A protein surface crowded with glutamates poses a chemical problem: its carboxylates are comfortable in water, and a binder that covers them must make up for the water it displaces. This site on CutA, a bacterial divalent-cation tolerance protein, mixes such acidic groups with aromatic rings, small nonpolar side chains and exposed loop backbone. The binder is an antibody Fv, made of VH and VL.

Target sequence: MAEPFVVFVTAGSAEEAERIARALVEDKLAACVNLLAPIQSIYRWEGKVEQSEEVLLVVKTTSEAFEKLRARVIELHGYECPEVVGWSIQRGHGRYLRWIDESVRPTE

Starting antibody: VH: QVQLVQSGAEVKKPGASVKVSCKASGYTFTGYQINWMRQAPGQGLEWMGWIKPRPGIATYADKFQGRVTFTLDTSISTAYMELSRLRSDDTAVYYCARAGSPRSPHILAYWGQGTLVTVSS VL: DVVMTQSPLSLPVTLGQPASISCRSSQSLLSLNMSDQLHWYLQKPGQSPQLLIYLVSKRASGVPDRFSGSGSGTDFTLKISRVEAEDVGVYYCMQSHQFPYTFGQGTKLEIK

Residues are numbered sequentially along each chain, without an antibody numbering scheme. Antibody residues are labelled VH or VL, and unlabelled residues belong to CutA. All structures and outcomes here come from computation, and none from experiment.

In the starting model, CDR-H2 lies against the target from I74 to Y79, CDR-H3 meets Y43, W45, E54 and Y79, and CDR-L1 covers a patch around A14, A37 and V55. Each trial is compared with the parent sequence, meaning the best design so far.

Trial 1 makes VH H106Y in CDR-H3, and the ranking hardly moves. The histidine has no steady target contact, and the larger tyrosine only grazes G12. Elsewhere, VH Y32 loses its hydrogen bond to W45. The substitution is not kept.

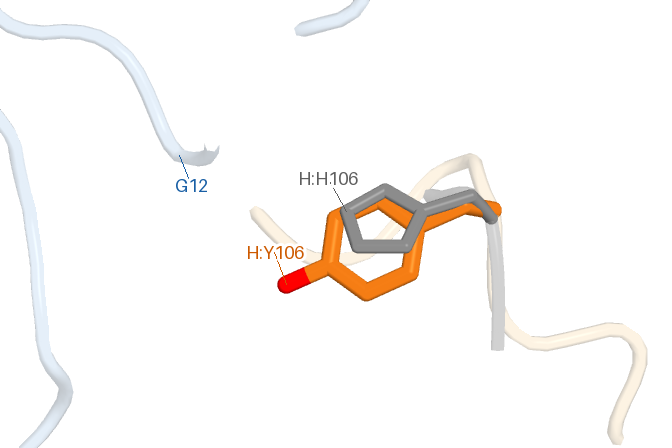
VH H106Y is shown near target G12, with the old side chain gray, the new one orange and the target blue. Dashes in these pictures mark polar contacts in a single prediction; the discussion ignores those that don't recur across predictions.

Trial 2, VL N33G in CDR-L1, is predicted to be harmless but no help. Asparagine brushes P38 and E53, while glycine brushes only P38. This side chain seems to contribute little, and the parent sequence stands.

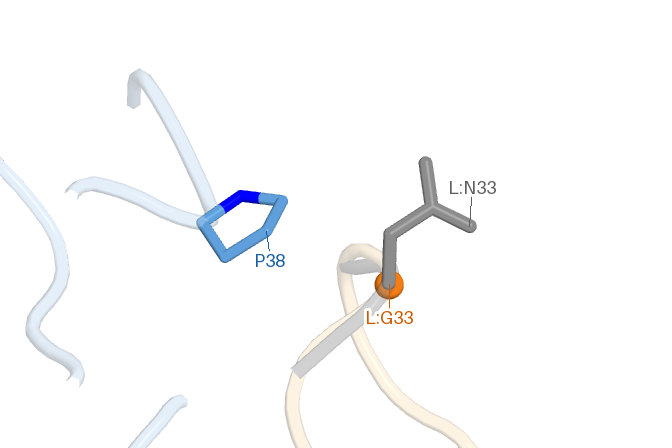
VL N33G is shown beside target P38.

Trial 3 pairs VH G31A in CDR-H1 with VH P102A in CDR-H3 and comes out level in the prediction. VH A31 exchanges glycine's faint touch on E80 for packing against W45, and VH A102 rests on W45 as the proline does. VH K52 also gains contact with H77. These small additions bring no net advantage, so neither substitution is retained.

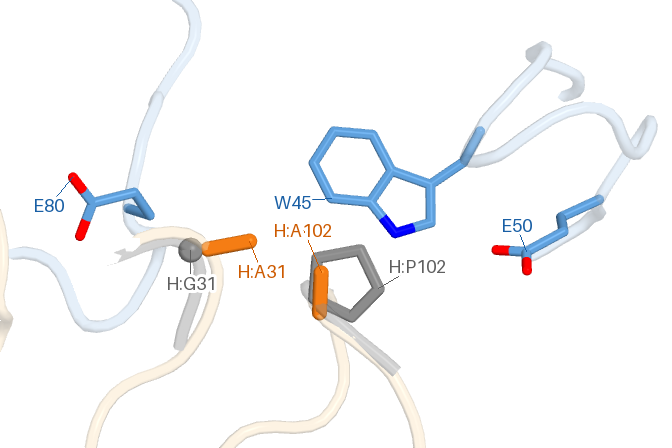
VH G31A and VH P102A appear with target W45, E50 and E80.

In trial 4, VH K52Q and VH I57R, both in CDR-H2, rank about the same as the parent sequence. Lysine hydrogen-bonds to the backbone of I74, H77 and Y79 and lies against G78. Glutamine keeps the bonds to H77 and Y79, suggesting that a neutral donor can do much of this job. VH R57 leans on E75 just as isoleucine does, with no salt bridge despite the opposite charges. The pair is set aside.

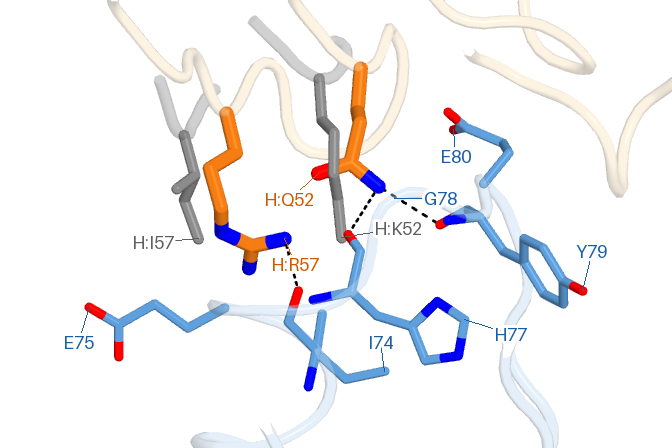
VH K52Q and VH I57R are drawn with the target stretch from I74 to E80.

Trial 5 introduces VH P102Y, which is predicted to bind about as well as the parent sequence. Proline contacts only W45, whereas tyrosine reaches Y43, W45 and Y79 and hydrogen-bonds to the C81 backbone. New hydrogen bonds also link VH T28 to E46 and the VH R103 backbone to Y43. The contacts do not explain why this richer interface earns nothing, and proline stays.

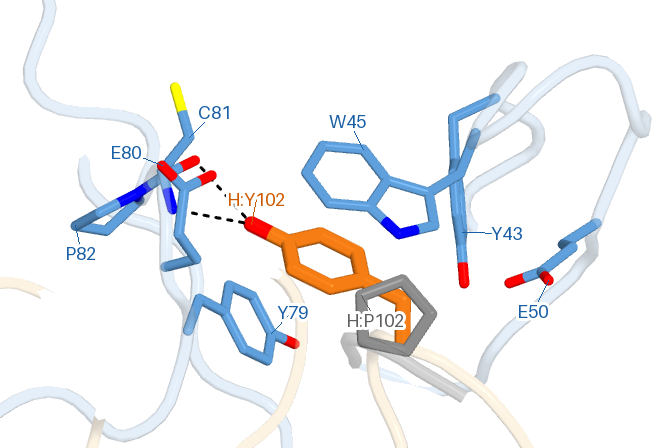
VH P102Y is shown among target residues including Y43, W45, Y79 and C81.

Trial 6 combines VH G100L in CDR-H3 with VL N33F, and it underperforms in silico. Neither residue at VH position 100 holds a target contact, and phenylalanine skims P38 and E53 much as asparagine does. The contacts leave the loss unexplained. Added bulk might disturb either loop, and both substitutions are dropped.

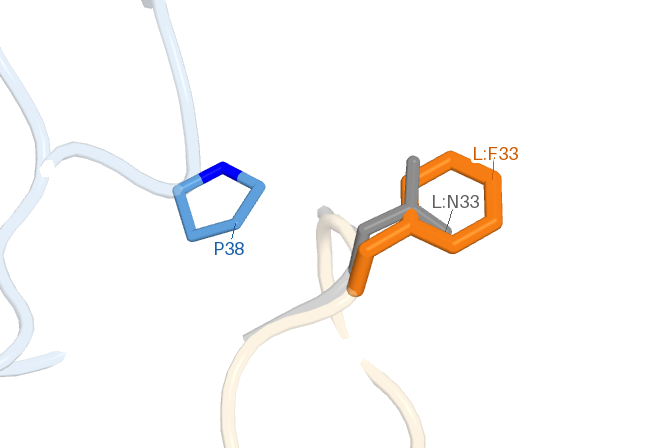
VL N33F is drawn next to target P38.

Trial 7 joins VH R54A and VH A58T in CDR-H2 with VL N33G, leaving the ranking essentially unchanged. Where arginine only grazes E80, VH A54 hydrogen-bonds to it through the backbone. VH position 58 still lacks a steady contact, and VL G33 again brushes P38. Packing appears between VH I57 and I74 and between VL L32 and E18, but with no overall gain the parent sequence remains.

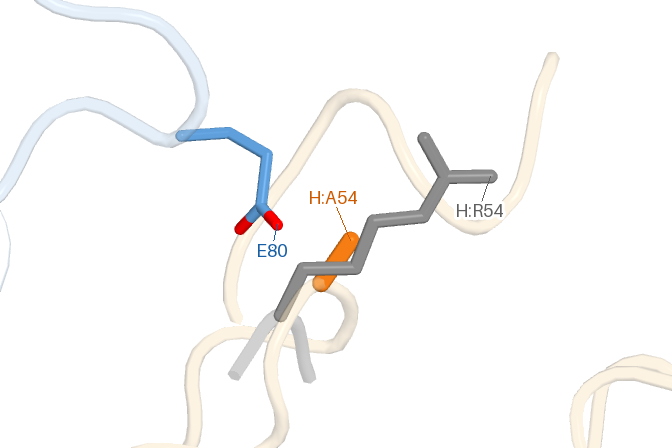
VH R54A is shown with target E80.

Trial 8 makes VL L32Q in CDR-L1, and the variant is predicted to bind worse. Leucine nestles against A14, A37 and V55, while glutamine makes only glancing contact with A37 and P38. The likely reason is that a nonpolar patch offers an amide little in return for its lost water. Leucine is retained.

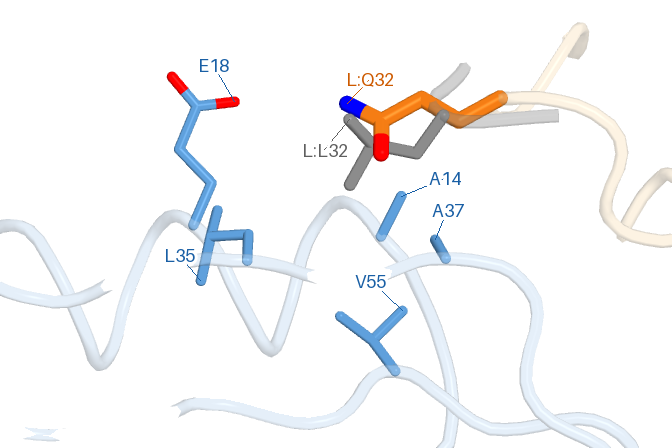
VL L32Q appears with target A14, E18, L35, A37 and V55.

Trial 9 brings together VH R54A, VH S101G in CDR-H3 and VL S31L in CDR-L1, and it comes out ahead in the prediction. The VL serine scarcely reaches A14 and E18, but leucine settles against A14, E15 and E18 on a target helix. Glutamate has a hydrocarbon stem, so even an acidic helix can offer nonpolar surface. VH A54 repeats its backbone bond to E80, VH G101 gives up faint contacts with Y43 and E50, and VL M34 gains contact with A14.

The leucine is a plausible contributor, since VH R54A brings no gain in the company it has in trial 7, but no variant isolates it. All three substitutions enter the parent sequence.

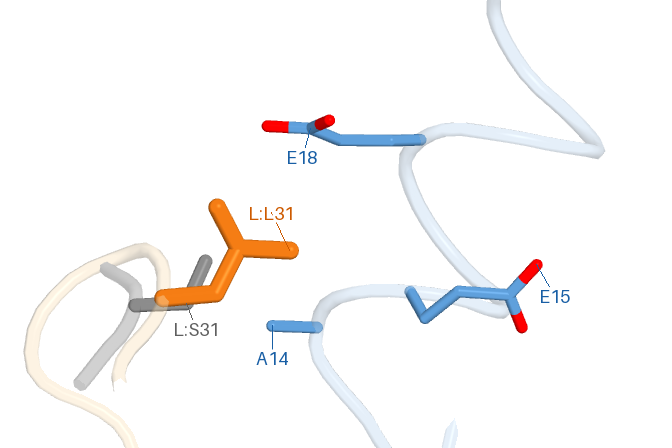
VL S31L is shown beside target A14, E15 and E18.

With VL L32V and VL N33R in CDR-L1, trial 10 ranks far lower. In the parent sequence, VL L32 sits against A14, L35 and V55, and VL N33 just reaches P38. The variant cannot be placed reliably on the target, so there are no new contacts to read. A shorter, branched valine may fit the patch poorly, though arginine could also be responsible. Both are discarded.

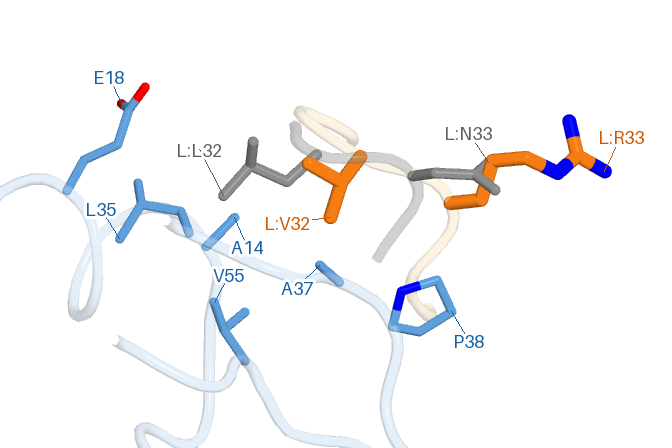
VL L32V and VL N33R are drawn with target residues including A14, L35, P38 and V55.

Trial 11 combines VH P55N in CDR-H2 with VH H106Y, and the pair outperforms the parent sequence in silico. The proline by now has no steady contact, and asparagine lightly touches I74 and E80. Histidine skims G12, S13 and E16, while tyrosine skims only G12. Such faint contacts do not account for the gain. VH H106Y alone is neutral in trial 1, so freeing the backbone from proline may matter, but the background has also changed. Both substitutions are carried forward.

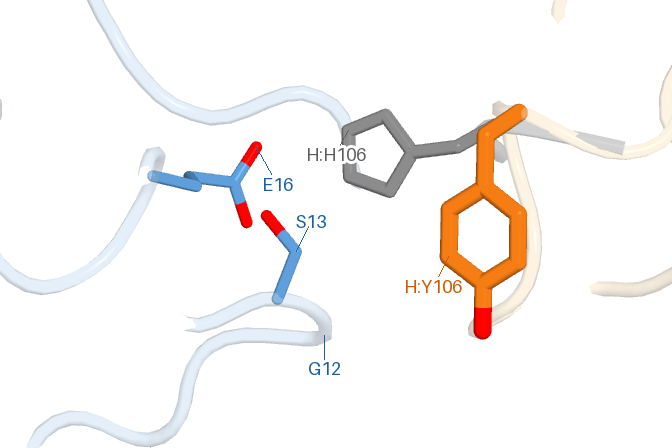
VH H106Y appears with target G12, S13 and E16.

Trial 12 applies VL N33G to this new parent sequence, and the two tie in the prediction. As before, a slight touch on E53 disappears and one on P38 survives. Asparagine stays, although it still appears dispensable.

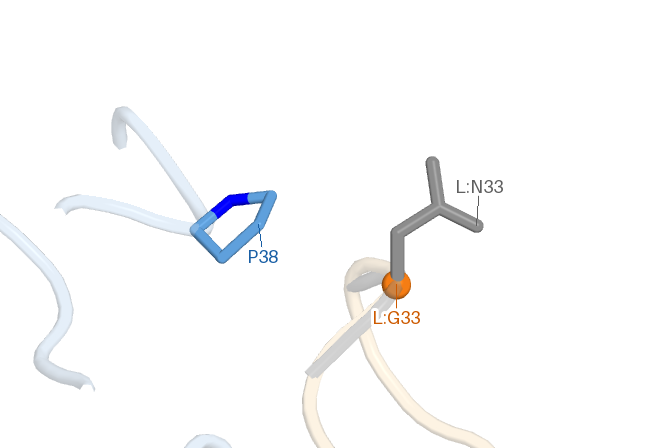
VL N33G is drawn near target P38.

In trial 13, VH R103V in CDR-H3 and VL Q37N in CDR-L1 are together predicted to be harmful. Arginine lies along Y43, E54 and Y79 and forms a salt bridge with E54. Valine contacts Y43, S52 and Y79 but has no charge to offer. The shorter VL amide also loosens its contact with S13. The lost salt bridge is a likely cause, though the two effects cannot be separated, and neither substitution is kept.

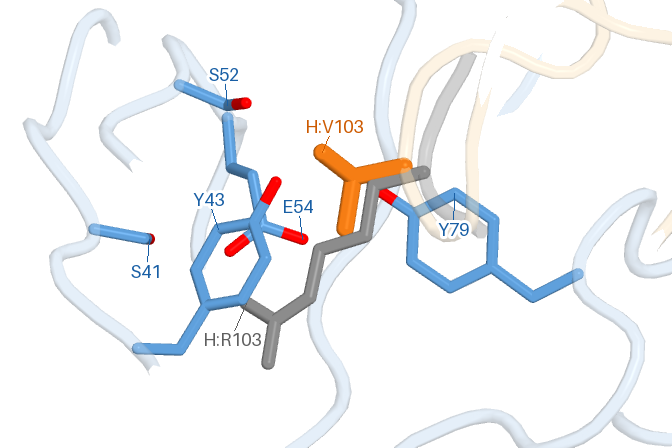
VH R103V is shown among target S41, Y43, S52, E54 and Y79.

Trial 14 makes VH Q33G in CDR-H1, and the design is predicted to bind better. Glutamine rests on G78 and hydrogen-bonds to its backbone. Glycine gives up both contacts, and its own backbone bonds to E80 instead. Removing the side chain probably provides the room or flexibility for a main-chain NH to meet the carboxylate. This substitution is tested alone, so it earns the credit and joins the parent sequence.

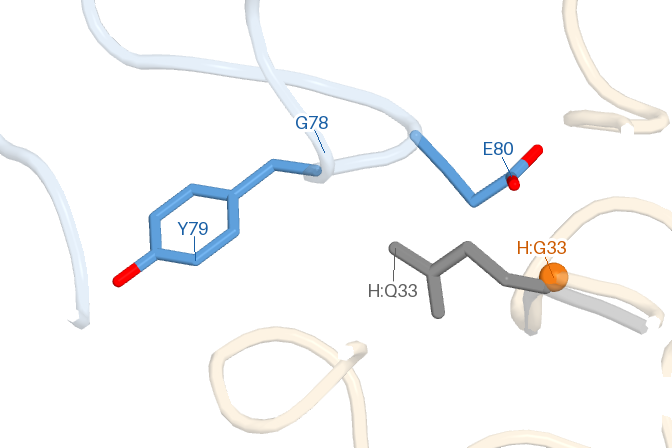
VH Q33G appears with target G78, Y79 and E80.

Trial 15 pairs VH K52M with VL Q98R in CDR-L3 and comes out behind in the prediction. Methionine preserves lysine's packing against G78 and E80 but cannot donate its hydrogen bonds to the I74 and H77 backbone. VL R98 simply rests on E15, as glutamine does. The missing donor is the likelier cause, consistent with the tolerance of VH Q52 in trial 4, although neither trial isolates that position. The parent sequence is unchanged.

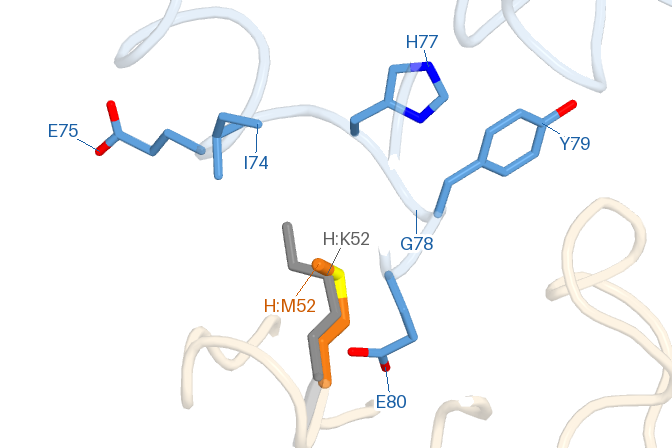
VH K52M is drawn with target residues including I74, H77, G78 and E80.

The best design overall is the one from trial 14, which ranks far higher than the start. It carries VH Q33G, VH R54A, VH P55N, VH S101G, VH H106Y and VL S31L.

Final antibody: VH: QVQLVQSGAEVKKPGASVKVSCKASGYTFTGYGINWMRQAPGQGLEWMGWIKPANGIATYADKFQGRVTFTLDTSISTAYMELSRLRSDDTAVYYCARAGGPRSPYILAYWGQGTLVTVSS VL: DVVMTQSPLSLPVTLGQPASISCRSSQSLLLLNMSDQLHWYLQKPGQSPQLLIYLVSKRASGVPDRFSGSGSGTDFTLKISRVEAEDVGVYYCMQSHQFPYTFGQGTKLEIK

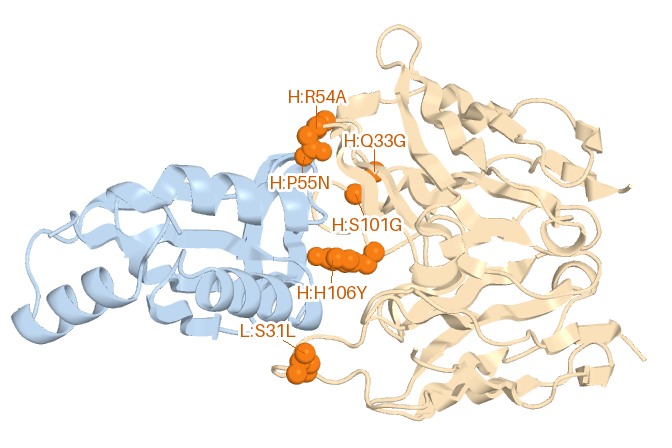
The whole final complex shows the target in pale blue and the antibody in pale orange, with side chains that differ from the start as orange spheres.

This interface is predicted with confidence. VH Y106 now packs against G12, S13 and E16, with hydrogen bonds to E16 and to the backbone of the other two, showing that a residue's role can change as its surroundings do. VH Y32 both packs against and hydrogen-bonds to W45 and E46.

For this site, the predictions favor nonpolar side chains in CDR-L1: leucine at VL 31 against the helix, leucine at VL 32 against A14 and V55, and the untested VL M34 alongside. They favor a hydrogen-bond donor at VH 52 for the exposed target backbone, and arginine at VH 103 to span the tyrosines and pair with E54. Around E80, they favor glycine at VH 33 and accommodate alanine at VH 54, both bonding through the backbone, while tyrosines at VH 32 and VH 106 supply packing and polar contacts.

They argue against a polar residue at VL 32 and, less certainly because the substitutions come in pairs, against shortening that leucine, making VH 52 or VH 103 nonpolar, or adding bulk at VH 100 and VL 33. Acidic as the site is, no variant with a new arginine ranks higher, so the predictions favor well-placed donors and fitted nonpolar surface over extra positive charge.